Designing a minibinder for the ADP-ribose pyrophosphatase YjhB

A surface that mixes charged and nonpolar groups poses a chemical problem. Burying nonpolar side chains is favorable, but any polar group buried alongside them gives up its water and needs a new partner. Our example is YjhB, a NUDIX-family ADP-ribose pyrophosphatase from Sphingomonas, facing a 70-residue binder with two helices joined by a loop.

Target sequence: MASNRLHSNPVVASAITLALRSYLAVRTVGWFVTRPQTRGVRAIALTPAGQVILVRHSYIPGWHLPGGGQEAGETAEQAVLRELREEAGMVSHGAVRVLGTLQHRPNFRRDTVTIALVEQVSFAFRPSLEIVEARAFDLDALPADVTTGTVRRLAEWRERRPVATDW

Starting binder: SEAEMRREMAELVLYYLAALGRMGEKWFRLPPDNGGMSEAALRDHFIRVMRRLVAQLARRLEAIRRRYAQ

Here is the predicted structure of the unmutated complex.
């Protein structure tokens, strides 16, 4: 007999919830005060068939463009390729081209996001704790719960418009 | 052996902690754009997922313990 299943204990579950809420609140207050600059990237990754690769995170709903933070010392192209390998299981790719950079201020941070096109992507997805699904979609049959930011970036690229200045 | 069990458990804990850390950094970096969910709803969803992963880790650690108890 298990003497104590800590993860199912209501007191323990409540304590974990409080700790996570406190952590999020402290981080948010710190950002409100400091307003740091951060850099990120998002990929419009196309298969050879012209389908776009989207990912579904475990912790935020919807289908998103693959991406994440740009690390110190990385170019935007390097960050995009790294994120595609990590999130989608990218195996090979063709041309990489920066489409533009836009701004957005999540949680009081000054975040810039660089959008890059990556062509001829092949991938072998493996689920992780972070990413539960990666799939290629026809551009004319995007999933119903694709995020509006994803739709806007794809429309800009498809219509040969400059990337917007704001997310 | 007990040493083998402890090493296996430690590796699993570290794997989860690394993933939780990456999720935290990415969550704070992602645009809050999901077509209608409030910021509060997104935060609650994030917390639910984190709790689920902690519970999953606990179950996997117990499975390791049982395997070595034979």
């Amino acid at each position: 007999m298990a003497s104590n299943r800590l993860h199912s204990n209501p007191v323990v579950a409540s304590a974990i919830t409080l700790a996570l809420r406190s952590y999020l609140a402290v981080r948010t207050v710190g950002w409100f005060v400091t307003r740091p600059q951060t850099r990120g990237v998002r990929a419009i990754a196309l298969t050879p068939a012209g389908q776009v690769i989207l990912v579904r995170h475990s912790y935020i709903p919807g289908w998103h463009l693959p991406g994440g933070g740009q690390e110190a010392g990385e170019t935007a192209e390097q960050a995009v390729l790294r994120e595609l390998r990590e999130e989608a299981g990218m195996v090979s790719h063709g041309a990489v081209r920066v489409l533009g950079t836009l701004q957005h201020r999540p949680n009081f941070r000054r975040d810039t996001v660089t959008i890059a096109l990556v062509e001829q992507v092949s991938f072998a997805f493996r689920p992780s704790l972070e990413i539960v699904e990666a799939r290629a979609f026809d551009l004319d049959a995007l999933p119903a719960d694709v995020t509006t930011g994803t739709v806007r970036r794809l429309a800009e690229w498809r219509e040969r418009r400059p990337v917007a200045t704001d997310w | 052996s007990e040493a083998e069990m402890r090493r296996e458990m430690a590796e699993l804990v570290l794997y989860y902690l690394a993933a939780l850390g990456r999720m935290g950094e990415k969550w704070f970096r992602l645009p809050p754009d999901n077509g209608g969910m409030s910021e509060a709803a997104l935060r609650d969803h994030f917390i639910r997922v984190m709790r689920r992963l902690v519970a999953q880790l606990a179950r996997r650690l117990e499975a390791i313990r049982r395997r070595y108890a034979q």

All structures here are computer models, and every verdict on binding is a prediction drawn from them. Each design is made from, and compared with, the working design, meaning the best so far. Target residues are labelled as such; all others belong to the binder.

1. H45Y, in the second helix, is predicted to strengthen binding. Histidine packs against target Y59 alone, whereas tyrosine also reaches target I60 and P61. The larger ring probably covers more of this nonpolar loop. This becomes the working design.

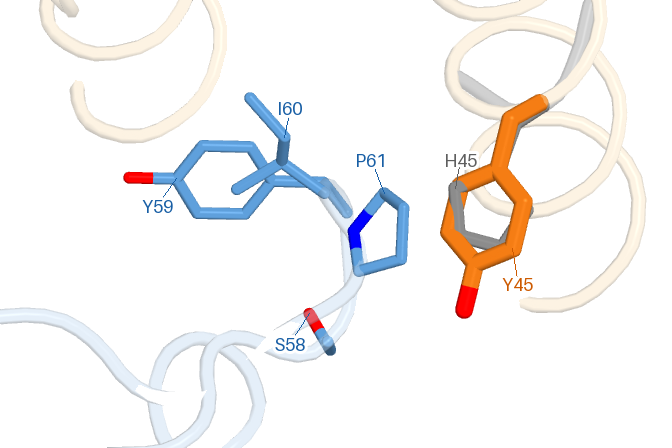
H45Y beside target S58, Y59, I60 and P61, with the old side chain gray, the new one orange and target residues blue. Here and below, any dashes link polar atoms that lie close in one sampled model; some don't hold up in repeat predictions, and the text doesn't count them.

2. Y15H, K26T, V49N and R51A together leave predicted binding about the same. In the first helix, position 26 trades salt bridges with target E83 and E87 for a hydrogen bond and packing with target Y59. In the second, A51 loses arginine's hydrogen bond to target T17. H15 and N49 keep their predecessors' partners. Either the lost bonds matter little or gains elsewhere offset them. The working design stands.

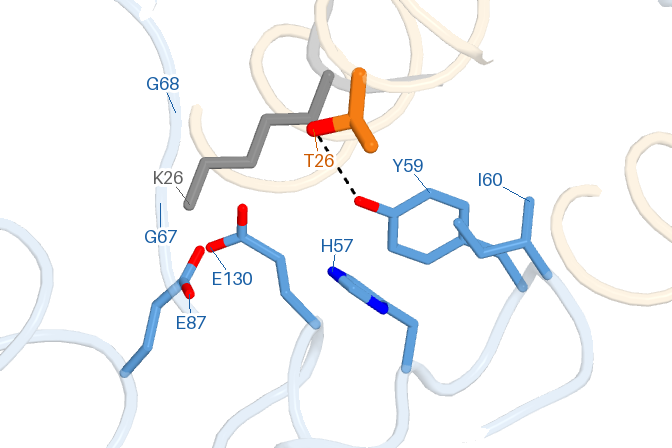
K26T among target H57, Y59, I60, E87 and E130.

3. With R29N, P31K and F46Q, binding is predicted to weaken sharply. N29, near the end of the first helix, hydrogen-bonds to target H104 and R109 but lacks the salt bridge to target D111. In the loop, K31 gives up proline's packing on target H104 and W167. Q46 only grazes target Y59, where phenylalanine packed against it and target L24. Lost nonpolar burial and lost charge pairing may both contribute, and the changes are dropped.

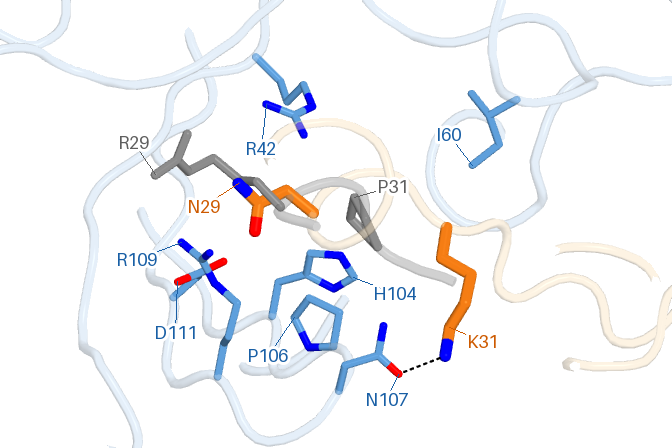
R29N and P31K near target H104, P106, N107, R109 and D111.

4. M23F, W27E, R29Q and P32N are predicted to weaken binding greatly. E27 forms a salt bridge with target R27 but abandons tryptophan's packing on target Y59. Q29 hydrogen-bonds to target R42 instead of pairing with target D111. F23 adds contact with target L129, while N32 has no stable partner. The new contacts apparently do not repay the losses, and none of the changes is kept.

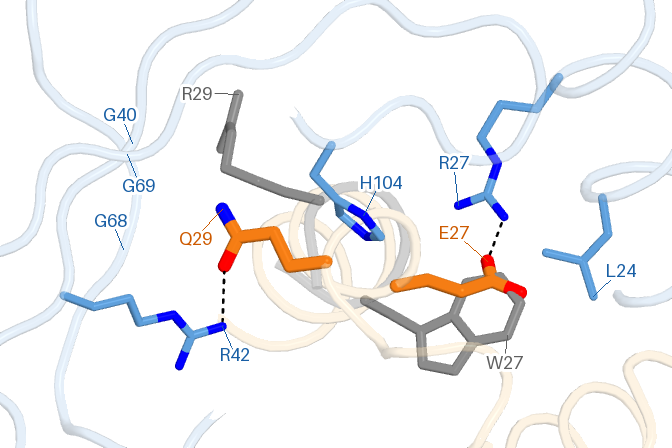
R29Q and W27E with target L24, R27, R42 and H104.

5. For K26Y, L30Q, N34W and R65L, the prediction is much weaker binding. Y26 gives up the salt bridges to target E83 and E87, instead hydrogen-bonding to target R42 and packing on target H57, Y59 and I60. Q30 loses leucine's packing on target Y59 and I60, and R29 loses target D111. W34 and L65 find no lasting contact. The bulky tyrosine may displace its neighbors, though no change is isolated. We discard the set.

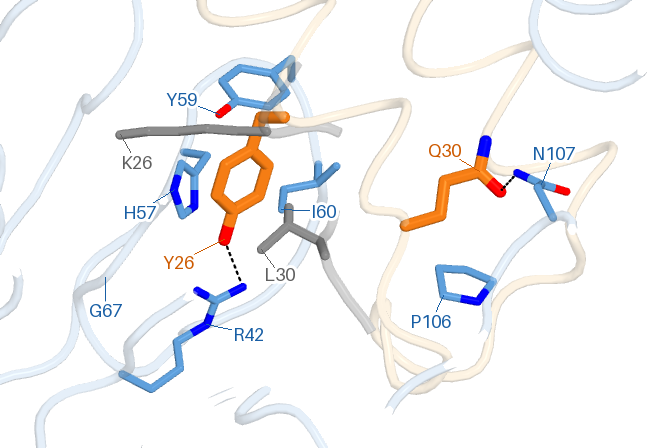
K26Y and L30Q near target R42, H57, Y59 and I60.

6. F28P alone is predicted to make little difference to binding. Phenylalanine packs on target L24, R27, W31 and N107, while proline merely brushes target W31 and R35. The binder shifts: W27 meets target F32, and R29 leaves target D111 for a hydrogen bond to target T38. The new placement may compensate for the missing ring. The working design is unchanged.

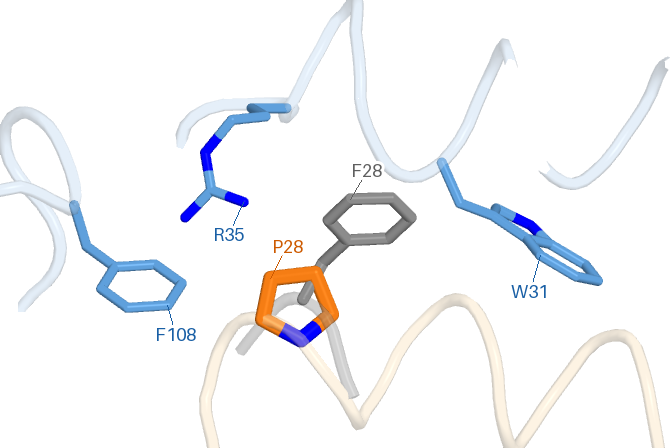
F28P near target W31, R35 and F108, with the old binder laid onto the new pose.

7. M50V, in the second helix, also leaves predicted binding essentially level. Methionine and valine each pack on target L20, so a shorter nonpolar side chain seems sufficient here. The working design keeps methionine.

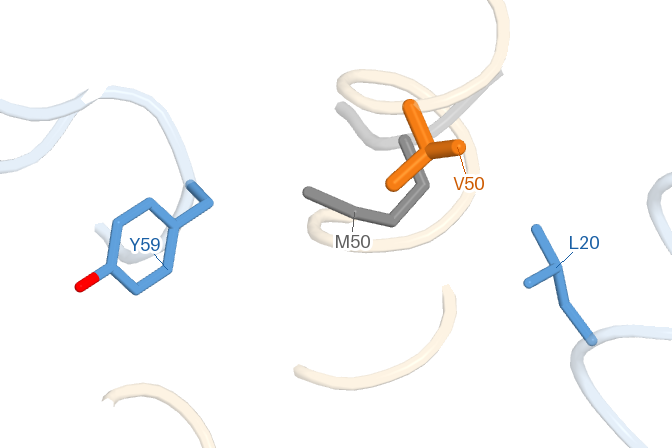
M50V beside target L20 and Y59.

8. Y16R, K26E, R29E and G35A are predicted to weaken binding. E26 hydrogen-bonds to target Y59 but puts a negative charge near target E87, formerly lysine's partner. E29 loses the salt bridge to target D111. R16 still packs on target L129, and A35 remains peripheral. Reversing charges that face target carboxylates is the likeliest cost, and the set is dropped.

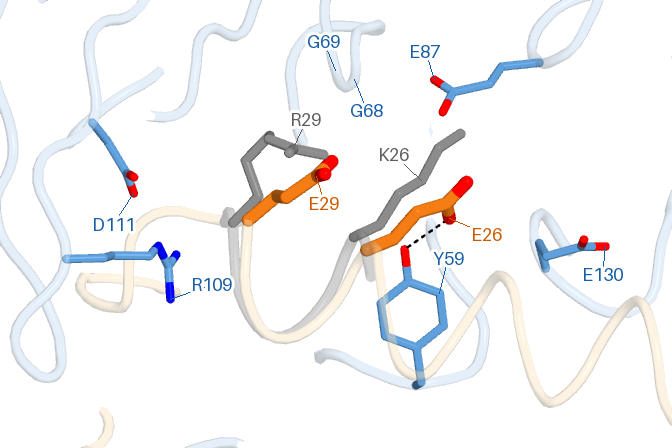
R29E and K26E near target Y59, E87, R109 and D111.

9. Y15M, in the first helix, is predicted to weaken binding on its own. Tyrosine rests on target L129, which methionine hardly reaches. Losing that packing, with nothing gained in return, plausibly explains the result. Tyrosine stays in the working design.

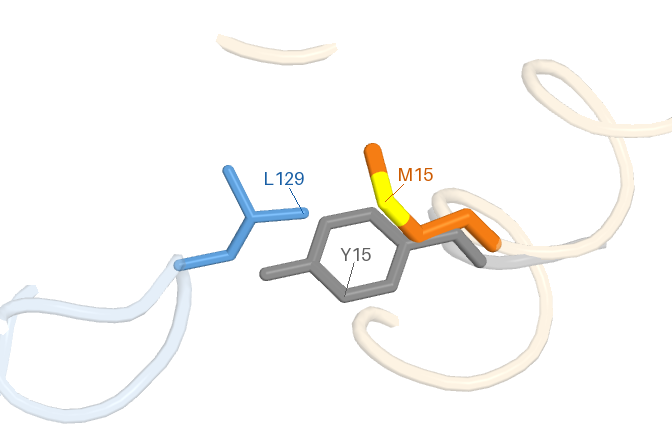
Y15M beside target L129.

10. A19V, M23V, E39H and M50V are predicted to weaken binding severely. The model cannot place this binder reliably, so there are no new contacts to interpret. Previously A19 packed on target L129, and M23 on target Y59 and E130. Since M50V alone is neutral, suspicion falls on the others, perhaps the branched valines, which helices accommodate poorly. Nothing is carried forward.

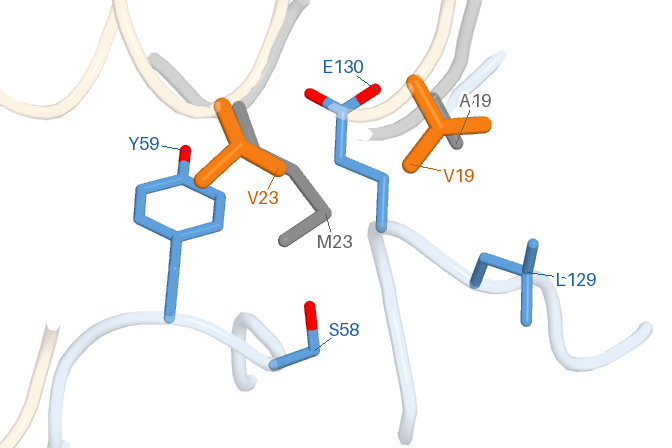
M23V and A19V with target S58, Y59, L129 and E130.

11. Weaker binding is predicted for A19G, F28Y, R29K and F46L. G19 scarcely meets target L129, Y28 keeps only target W31, and L46 holds target Y59 but loses target L24. K29 retains the positive charge without the salt bridge to target D111. The binder also shifts, costing second-helix contacts with target T17, L24 and P61. Even conservative changes can apparently add up to a looser fit, and we leave these behind.

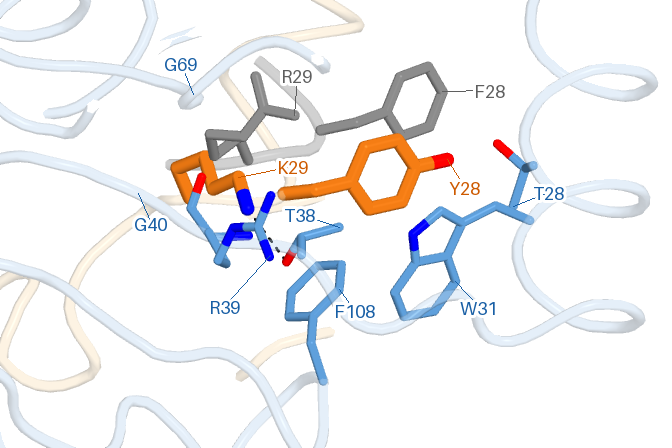
F28Y and R29K near target W31, T38, R39 and G69.

12. L42E, Q56H and E62Q, all in the second helix, are predicted to weaken binding. Leucine packs on target I60 and P61, whereas glutamate makes no lasting contact. Positions 56 and 62 only skim the target before and after. Replacing a nonpolar contact with a charge that prefers water is therefore the probable cause. The working design stands.

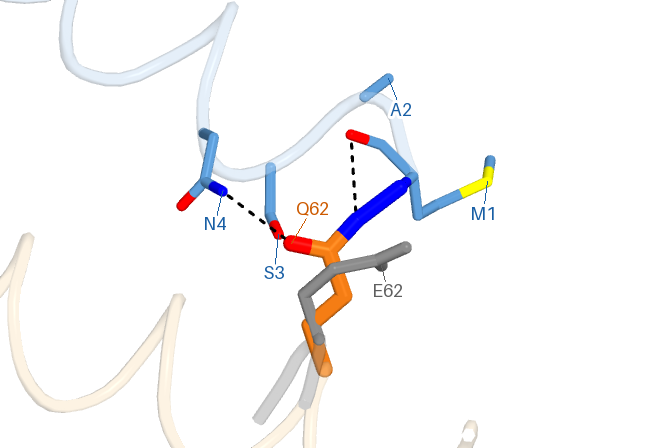
E62Q near target M1, A2, S3 and N4.

13. K26R, Y45V and A58Q bring a large predicted weakening of binding. R26 keeps the salt bridges to target E83 and E87 and adds a hydrogen bond to the backbone of target G67. V45, however, loses target I60 and P61 and only grazes target Y59, while Q58 stays marginal. Design 1 makes the missing ring a likely cause, although the bulkier arginine could contribute. The changes are dropped.

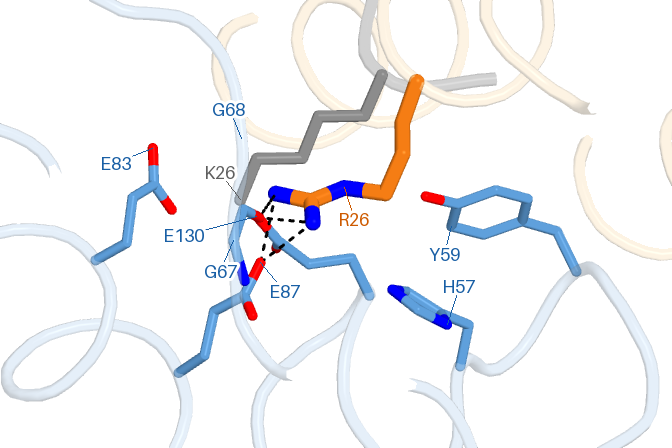
K26R among target H57, Y59, G67, E83 and E87.

14. Predicted binding hardly moves with F28W, D33T, N34S and Q56V. W28 retains phenylalanine's packing on target L24, W31 and N107. In the loop, T33 loses aspartate's hydrogen bond to target T148, while S34 takes over the packing on target T147. V56 loses only a glancing contact. These look like roughly even trades, and the working design stays.

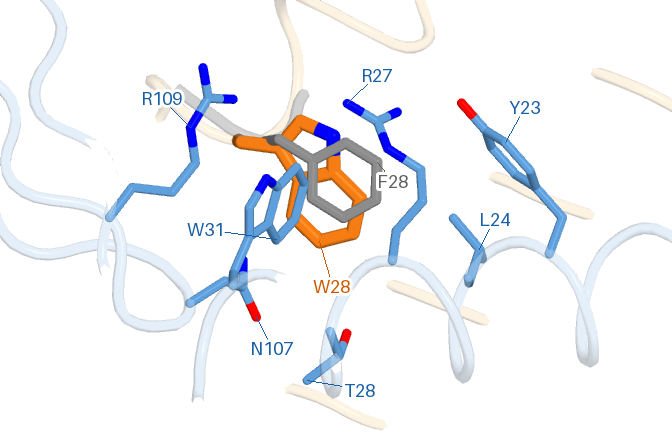
F28W near target L24, R27, W31 and N107.

15. R51F, L53E and R59Q, in the second helix, are predicted to weaken binding. F51 keeps packing on target A13 and I16 but cannot hydrogen-bond to target T17, and E53, like leucine, just brushes target L129. Q59 gains a hydrogen bond to target H7. Elsewhere, I47 loses target T17 and R29 loses target D111. Design 2 tolerates losing the bond at position 51, so the contacts offer no clear single cause. We keep none of these changes.

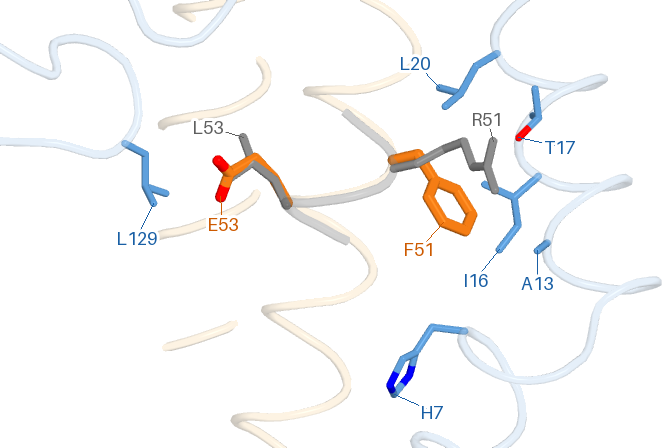
R51F and L53E with target A13, I16, T17 and L129.

16. F28P, P32D and M50V together are predicted to strengthen binding. In the loop, P32 makes only glancing contacts, but D32 hydrogen-bonds to target T147, W167 and the backbone of G149. P28 packs on target W31 and R109, with a backbone hydrogen bond to target N107, and V50 stays on target L20. Because F28P and M50V are each neutral alone, the well-partnered aspartate is the likeliest source of the gain, though it may depend on them. This becomes the working design.

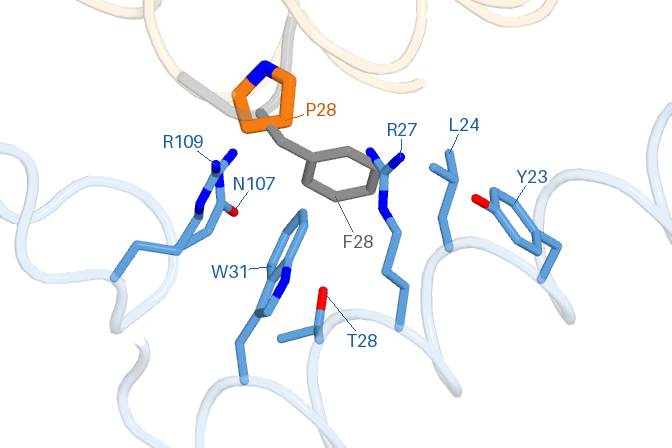
F28P near target R27, W31, N107 and R109.

17. With Y15K, V49S, L53K and E62D, binding is predicted to strengthen. S49 keeps valine's packing on target Y59 and adds a hydrogen bond to the backbone of target S58. K53 reaches farther than leucine, packing on target L129 and hydrogen-bonding to its backbone and to target S58. K15 loses most of tyrosine's contact with target L129, and D62 is peripheral. The new bonds may outweigh a loss like that in design 9, but no change is isolated. All four enter the working design.

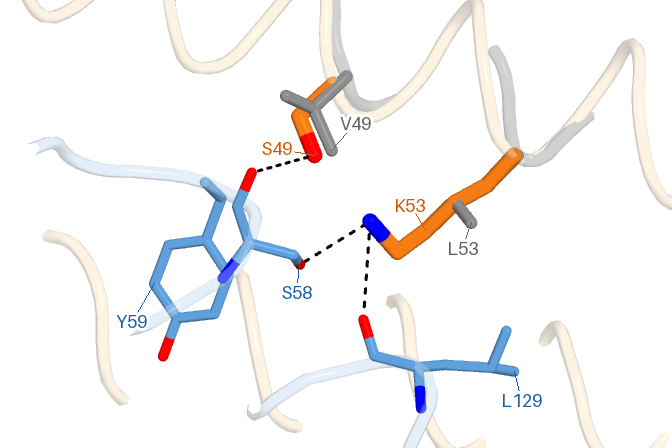
V49S and L53K beside target S58, Y59 and L129.

18. E25R, A58G and R66E are predicted to leave binding much as it is. Positions 25 and 66 have no stable target partner with either charge. G58 loosens alanine's contact with target H7, and A55 loses that contact too, suggesting this edge contributes little. The working design is retained.

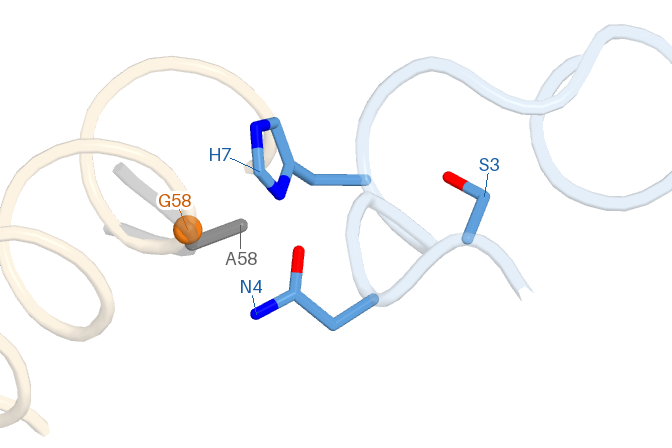
A58G near target S3, N4 and H7.

19. W27L, N34S and A58G are predicted to weaken binding greatly. Tryptophan packs on target Y59 and I60, whereas leucine lies against target F32 in a shifted binder. The backbone hydrogen bonds from G24 to target R27 and from P28 to target N107 disappear, and S34 and G58 make no lasting contact. Those two changes appear in the neutral designs 14 and 18, so W27L is the main suspect. The set is dropped.

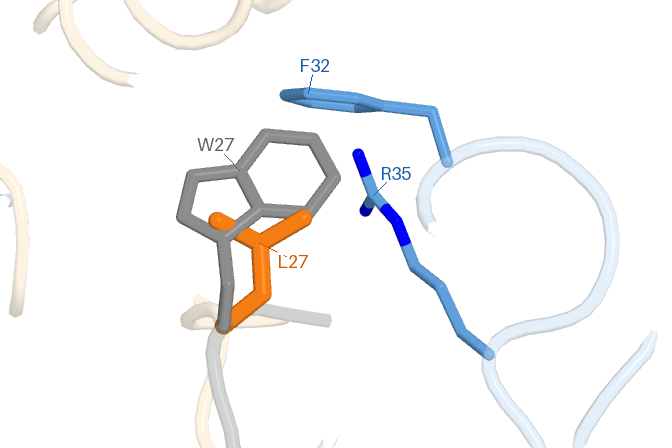
W27L near target F32 and R35, with the old binder laid onto the new pose.

The best overall is design 17, carrying Y15K, F28P, P32D, H45Y, V49S, M50V, L53K and E62D. Its interface is modeled with confidence, and it is predicted to bind much more strongly than the starting binder.

Final binder: SEAEMRREMAELVLKYLAALGRMGEKWPRLPDDNGGMSEAALRDYFIRSVRRKVAQLARRLDAIRRRYAQ

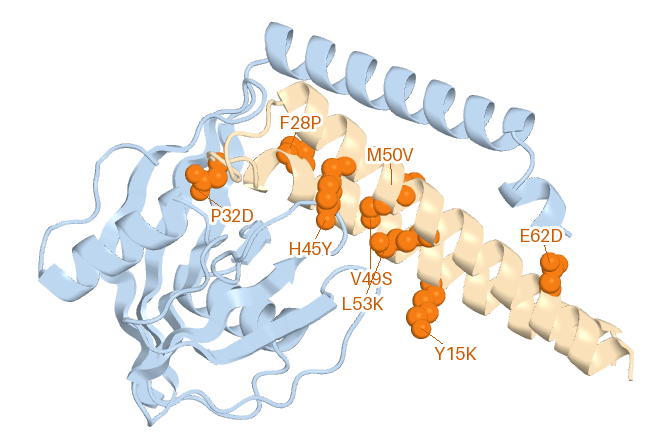
The final complex, with the target pale blue, the binder pale orange and side chains that differ from the start as orange spheres.

What does this target want? The predictions favor broad nonpolar cover of target Y59, I60 and P61, supplied by aromatic W27 and Y45 together with L30 and L42. Tyrosine at 45 is the one gain shown in isolation. F46, I47 and a modest nonpolar residue at 50 cover the target helix bearing L20 and L24, while Y16 and A19 rest on target L129. Position 28 accepts phenylalanine, tryptophan or proline.

The favored polar groups have specific partners. R29 pairs with target D111, and every design replacing it is predicted to bind more weakly, though always with other changes. K26 pairs with target E83 and E87, although a design with threonine there holds level. Aspartate at 32 suits target T147, G149 and W167, while serine at 49 and lysine at 53 suit target S58 and L129.

The predictions argue against shrinking the rings at 27, 45 and 46, putting polar residues at 30 or 42, placing acids at 26 or 29, and giving up packing at 15 without compensation. Most of these warnings come from combined changes, so they are inferences that still need experimental testing.